The target is the BH2997 protein from Halalkalibacterium halodurans.

Target sequence: MDVSFVRDYINLVDHLSDALLLVDKTYEFIGMSAEEWGRLSSQEKRGYLQTMADDVIYALGAMQKVRVGESIISYEHQAQAIIVNSANDVAHVIRLK

Starting nanobody, numbered sequentially along the chain: QVQLQESGGGLVQAGGSLRLSCAASGTTLSNKILGWYRQAPGKERELVASISRFGITVYADSVKGRFTISRDNAKNTVYLQMNSLKPEDTAVYYCAVIINKGFLGPPEVAYWGQGTQVTVSS

All structures and binding outcomes here were computed, and none was measured in an experiment.

The first design made the changes S52D/F103V in the starting nanobody, the initial template. S52, in CDR2, had hydrogen-bonded to target D55 and touched Y58, while F103, in CDR3, had rested on target I57, L60, Y75, I82 and L96. The design underperformed badly in silico and had no reliable pose. An aspartate beside target D55 probably brought like charges together.

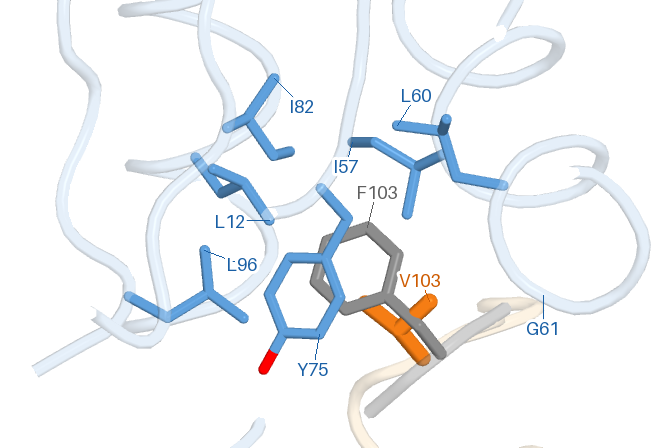
F103V near target L60, Y75 and L96, with the old side chain gray, the new one orange and target residues blue. Here and below, any dashes link polar atoms that lie close in one sampled model; the text goes by what most predictions agree on, which may be fewer bonds.

S52D/F54Y paired the same aspartate with a change to CDR2 residue F54, which had lain against target F29, I30, T51, M52 and D55. Binding was predicted to weaken sharply, again without a dependable pose. The recurrence cast suspicion on D52, although tyrosine's hydroxyl may also have suited the largely nonpolar patch poorly.

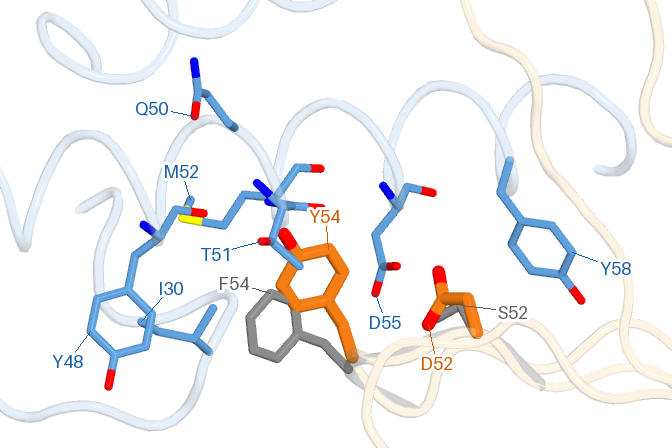
S52D/F54Y laid onto the template's pose, near target I30, M52 and D55.

F54I/I56L/G102A replaced that same ring, along with I56, which had touched target F29, D55, Y58 and A59, and G102, which had grazed target I57, Y58 and G61. It underperformed the template in silico. Its placement was uncertain, but isoleucine might have covered less of the patch than phenylalanine.

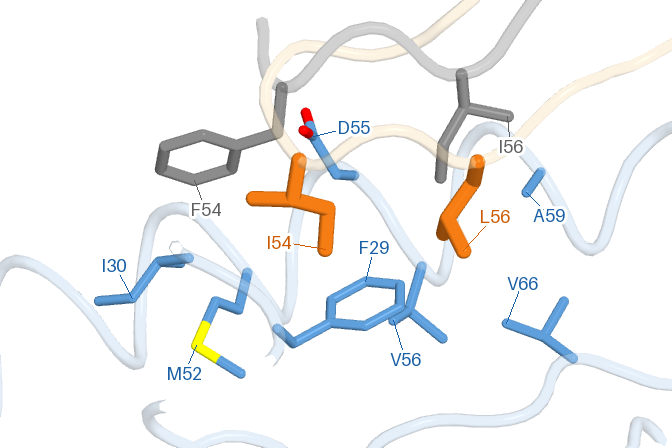
F54I/I56L near target F29, I30 and M52.

In S52F/G102P, a large ring replaced the serine bonded to target D55, and proline replaced the lightly engaged glycine. The pair was predicted to weaken binding. F52 reached target D55 and Y58 and P102 met Y9, but the pose shifted, costing the hydrogen bonds from binder S50 to target Y58 and from the F54 backbone to target D55. Position 52 seemed short of room.

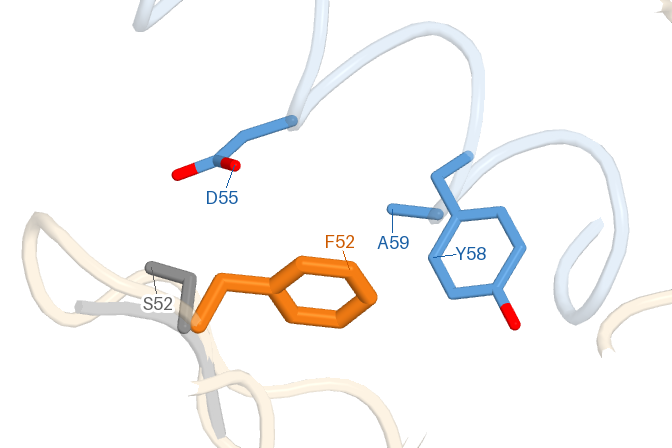
S52F near target D55, Y58 and A59, with the old binder laid onto the new pose.

S50G/F103Y removed the CDR2 hydroxyl bonded to target Y58 and added one to the ring lying among target I57, L60 and Y75. In silico, the design underperformed. G50 only brushed target Y58, and in a shifted pose Y103 left the hydrophobic cluster for target F5. Either the lost bond or the more polar ring could have been responsible.

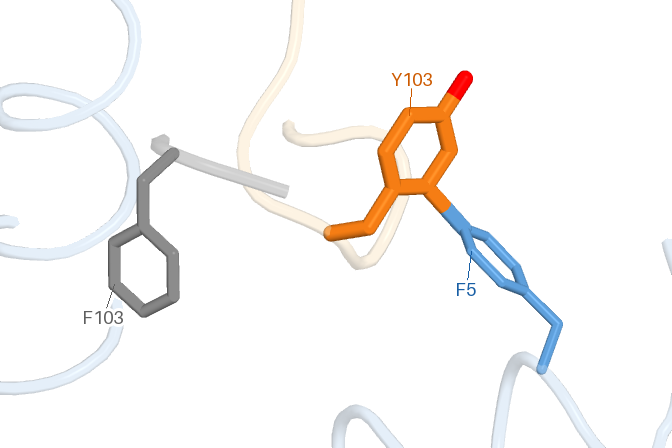
F103Y near target F5, with the old binder laid onto the new pose.

S52A/F103I took away the serine's hydrogen bond to target D55 and put a branched side chain in the hydrophobic cluster. This design outperformed the starting nanobody in silico and became the template. A52 sat against target D55, and I103 kept target L60, Y75, I82 and L96. Apparently neither the hydroxyl nor the ring was essential, though the gain could not be assigned to one change.

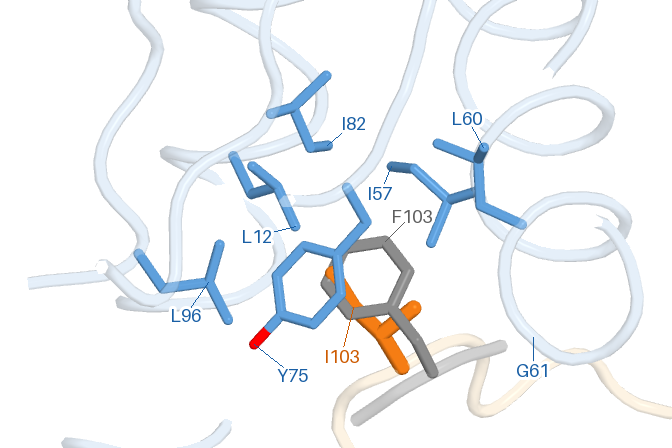
F103I among target L60, Y75, I82 and L96.

A52Y/G102F placed rings at the alanine beside target D55 and the glycine skimming target I57 and Y58. Predicted binding fell steeply. Y52 touched target D55, Y58 and A59, while F102 found no lasting partner. The pose moved, separating binder S50 from target Y58 and binder F54 from target F29, so bulk had probably displaced CDR2 again.

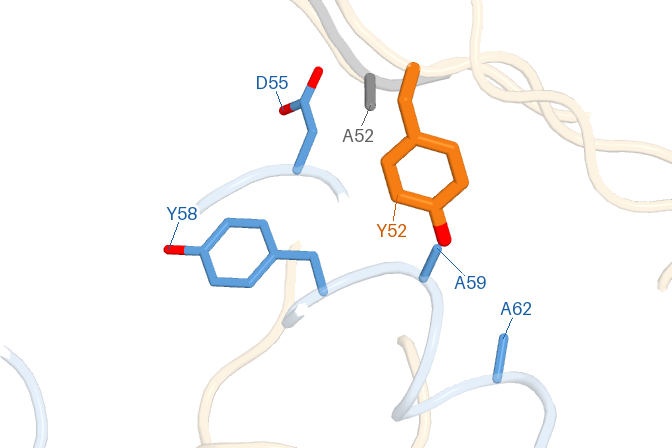
A52Y near target D55, Y58 and A59.

N100I/I103V changed a CDR3 asparagine that had hydrogen-bonded to target Y9 and D54, and shortened the isoleucine in the cluster. It underperformed by a wide margin in silico. I100 touched target Y9 and Y58 without hydrogen bonds, and V103 retained only target L96. Losing the amide, which can both donate and accept hydrogen bonds, plausibly loosened the loop.

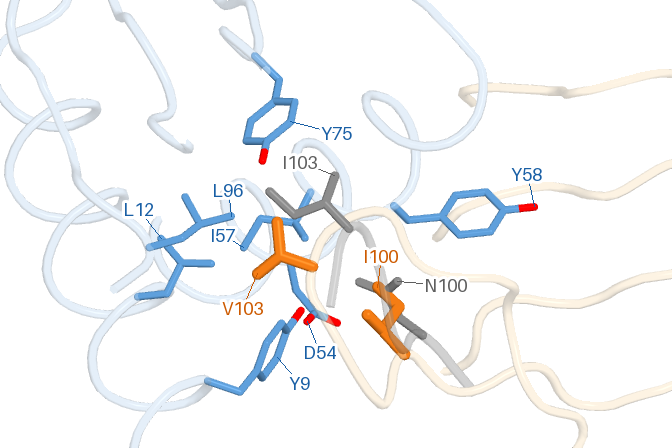
N100I/I103V near target Y9, D54, Y58 and L96.

S50D/F54Y/V58A altered CDR2 residues that had contacted, respectively, target Y58, the patch around F29, and A62. The combination was predicted to weaken binding greatly, and no trustworthy pose emerged. Both designs containing Y54 had fared poorly, but each also introduced an aspartate facing an acidic target, leaving the cause unresolved.

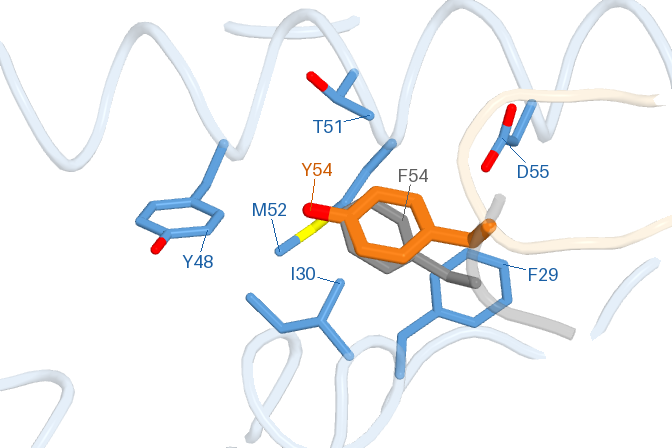
F54Y near target F29, I30, Y48 and M52.

I33A/P107G trimmed two neighbors of target Y58: I33 in CDR1 had leaned on it, and P107 in CDR3 had just reached it. The result was severe underperformance in silico, with no settled pose. Less nonpolar cover for the tyrosine and a more flexible loop were both possible causes.

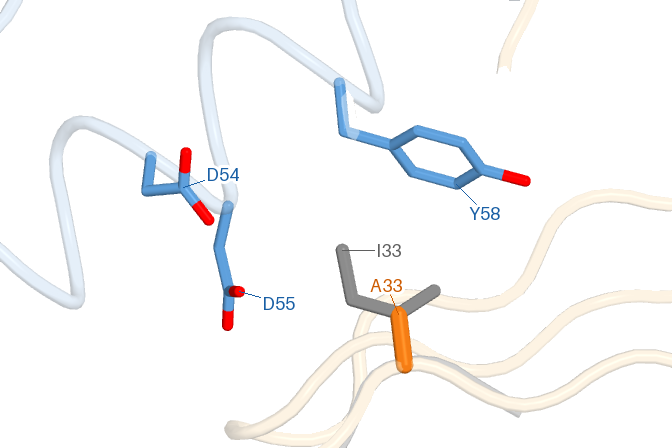
I33A near target D54, D55 and Y58.

A52R/I98V offered a positive charge where alanine had touched target D55, and shortened a CDR3 residue at the fringe of target Y58. Binding was predicted to be much weaker. The pose was unreliable, but the result suggested that an opposite charge could not compensate for excess size at position 52.

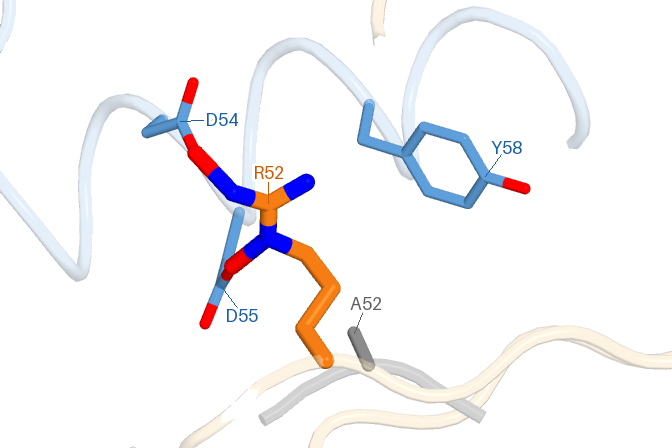
A52R near target D54, D55 and Y58.

A52K/I56L put lysine beside target D55 and reshaped the isoleucine resting on target F29 and A59. It also underperformed heavily in silico and could not be placed with confidence. Crowding at position 52 again fitted, although L56 had now appeared in two unfavorable designs.

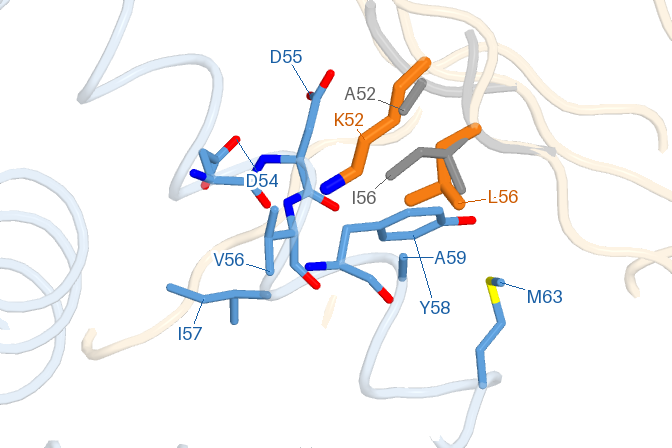
A52K/I56L laid onto the template's pose, near target D55, Y58 and A59.

I98R/L104I changed the residue bordering target Y58 and a CDR3 leucine that had contacted target F5, Y9 and L96. A large loss of binding was predicted. R98 lay against target Y58, and I104 exchanged target Y9 for L12 while keeping the others. These modest differences did not explain the drop.

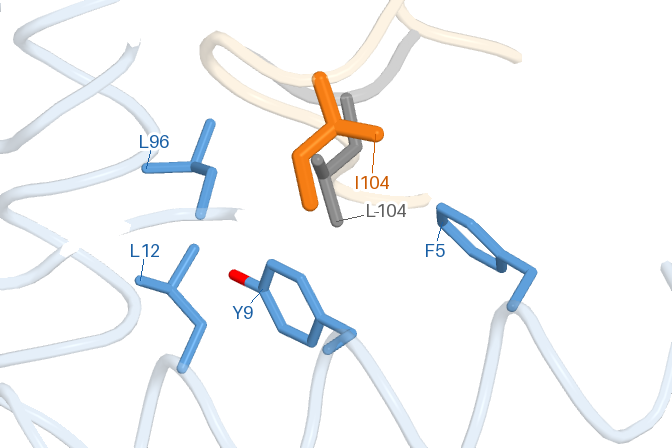
L104I near target F5, Y9, L12 and L96.

I33E/A52L charged the residue leaning on target Y58 and enlarged the one touching target D55. In silico it underperformed drastically, with no credible pose. Glutamate may have been repelled by target D54 and D55, and leucine was probably another oversized occupant of position 52.

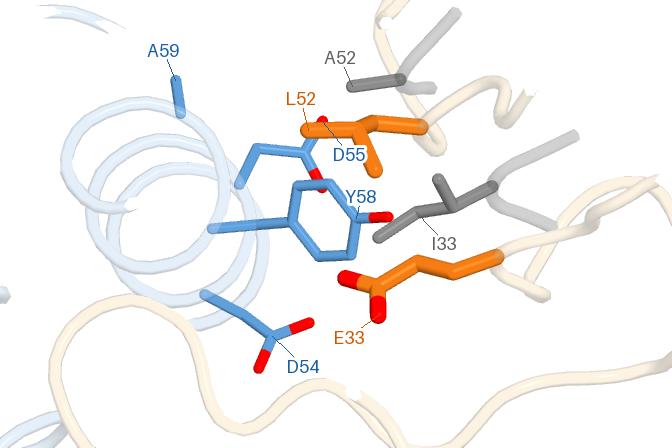
I33E/A52L near target D54, D55 and Y58.

R53S/I103V removed a CDR2 arginine that had formed salt bridges with target D54 and D55, and shortened the isoleucine contacting target L60, Y75, I82 and L96. The changes were predicted to strengthen binding, and both entered the template. S53 hydrogen-bonded to target D55 through its side chain and backbone, while V103 kept all its partners except L60. A short hydrogen bond may have served better than flexible salt bridges. Valine was evidently tolerable at 103, which pointed to S52D and N100I as the likelier liabilities earlier.

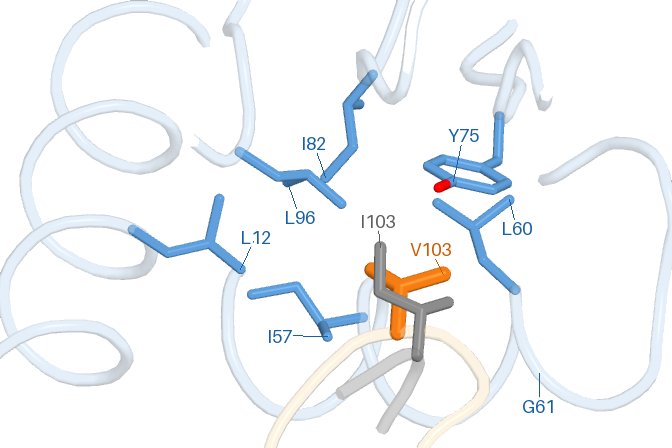
I103V near target Y75, I82 and L96.

K101R/V103I exchanged a CDR3 lysine lying on target F5 and lengthened the valine touching target Y75, I82 and L96. This design underperformed the new template in silico and was set aside. R101 stayed on target F5, I103 regained L60, and binder P107 lost target Y58. The contacts gave no clear reason for the decline.

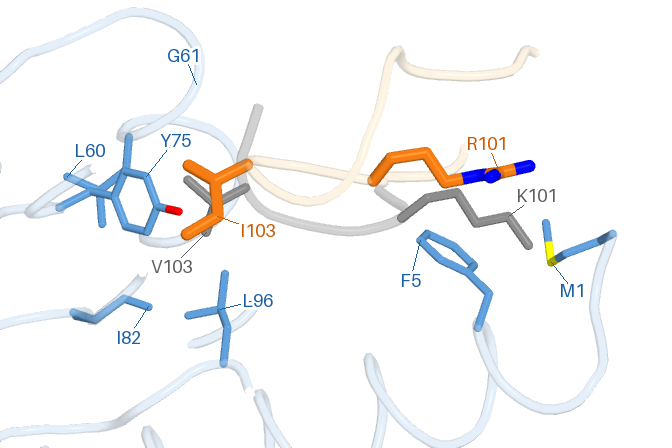
K101R/V103I near target F5, L60, Y75 and L96.

I33V/S53G shortened the residue on target Y58 and deleted the hydroxyl bonded to target D55. Binding was predicted to weaken considerably. V33 still touched target Y58, but G53 kept only the backbone bond to target D55. That loss, or thinner cover over the tyrosine, may have been costly.

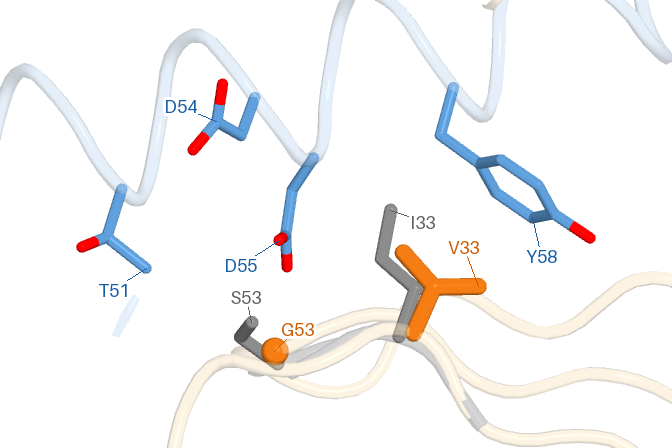
I33V/S53G near target D55 and Y58.

K101R/V103I/G105V revisited the residues on target F5 and in the cluster, adding a change at a CDR3 glycine with no persistent target contact. It outperformed the template in silico and replaced it. R101 touched target F5, and I103 touched target I57, L60, Y75 and L96. Since K101R/V103I alone had underperformed, G105V made the difference in this background. V105 had no stable target partner either, so it may have acted by restricting the loop's shape.

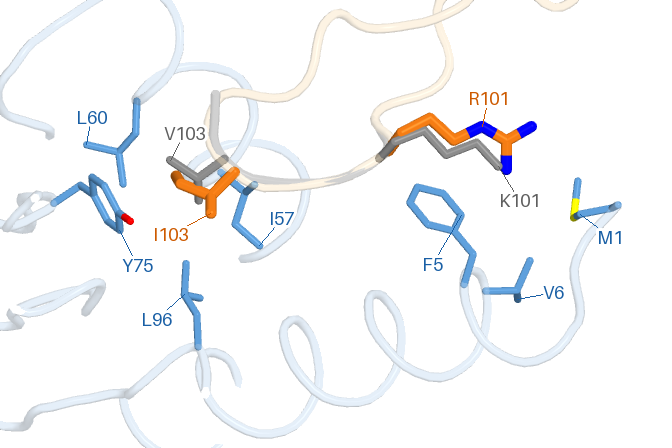
K101R/V103I near target F5, I57, L60, Y75 and L96.

I33W/R101P enlarged the residue against target Y58 and replaced the arginine on target F5 with proline. Predicted binding was far weaker, and the pose was undetermined. Tryptophan may have crowded the tyrosine, or proline may have distorted CDR3.

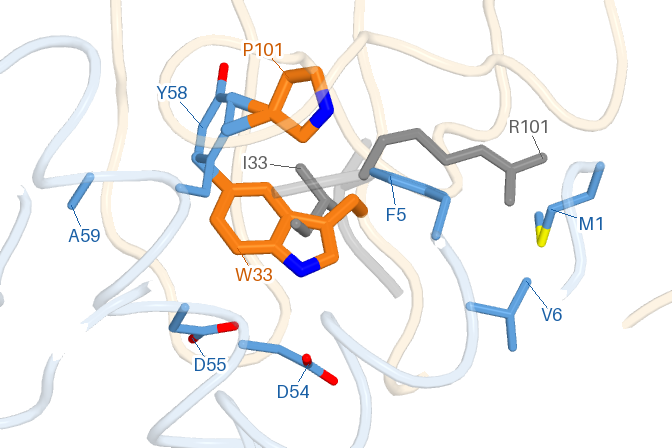
I33W/R101P near target F5, D55 and Y58.

The best design overall carried S52A/R53S/K101R/F103I/G105V. It far outperformed the starting nanobody in silico, and its interface was modelled with confidence.

Final sequence: QVQLQESGGGLVQAGGSLRLSCAASGTTLSNKILGWYRQAPGKERELVASIASFGITVYADSVKGRFTISRDNAKNTVYLQMNSLKPEDTAVYYCAVIINRGILVPPEVAYWGQGTQVTVSS

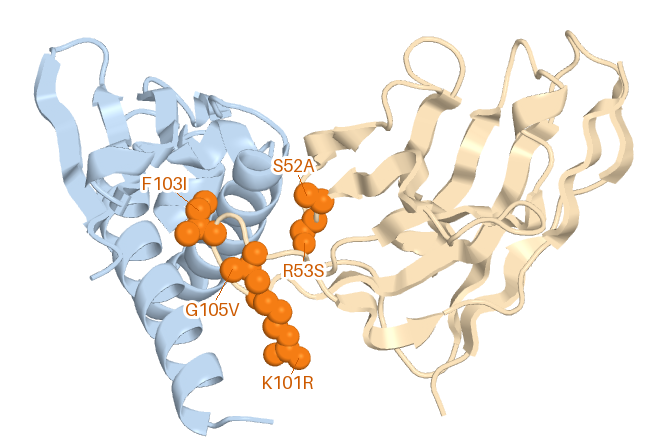
The final complex, with the target pale blue, the binder pale orange and side chains that differ from the start as orange spheres.

The predictions favored a close fit around target D55 and Y58. That meant a small, uncharged residue at binder position 52, a serine at 53 to hydrogen-bond with target D55, and I33 and S50 against target Y58. Binder N100 supplied hydrogen bonds to target Y9 and the D54 backbone. Nonpolar contacts flanked this center, with binder F54 on the patch around target F29, I30 and M52, binder I56 on target F29, A59 and M63, and a branched aliphatic residue at 103 in the cluster around target Y75 and L96. Binder R101 rested on target F5, and was favored together with I103 only when valine replaced glycine at 105.

The predictions disfavored designs with bulk at position 52 whatever its charge, acidic residues near target D54 and D55, or replacements for binder I33, S50, F54, I56 and N100. Because those changes always came in combinations, the repeated pattern at position 52 was the firmest guide to what to avoid.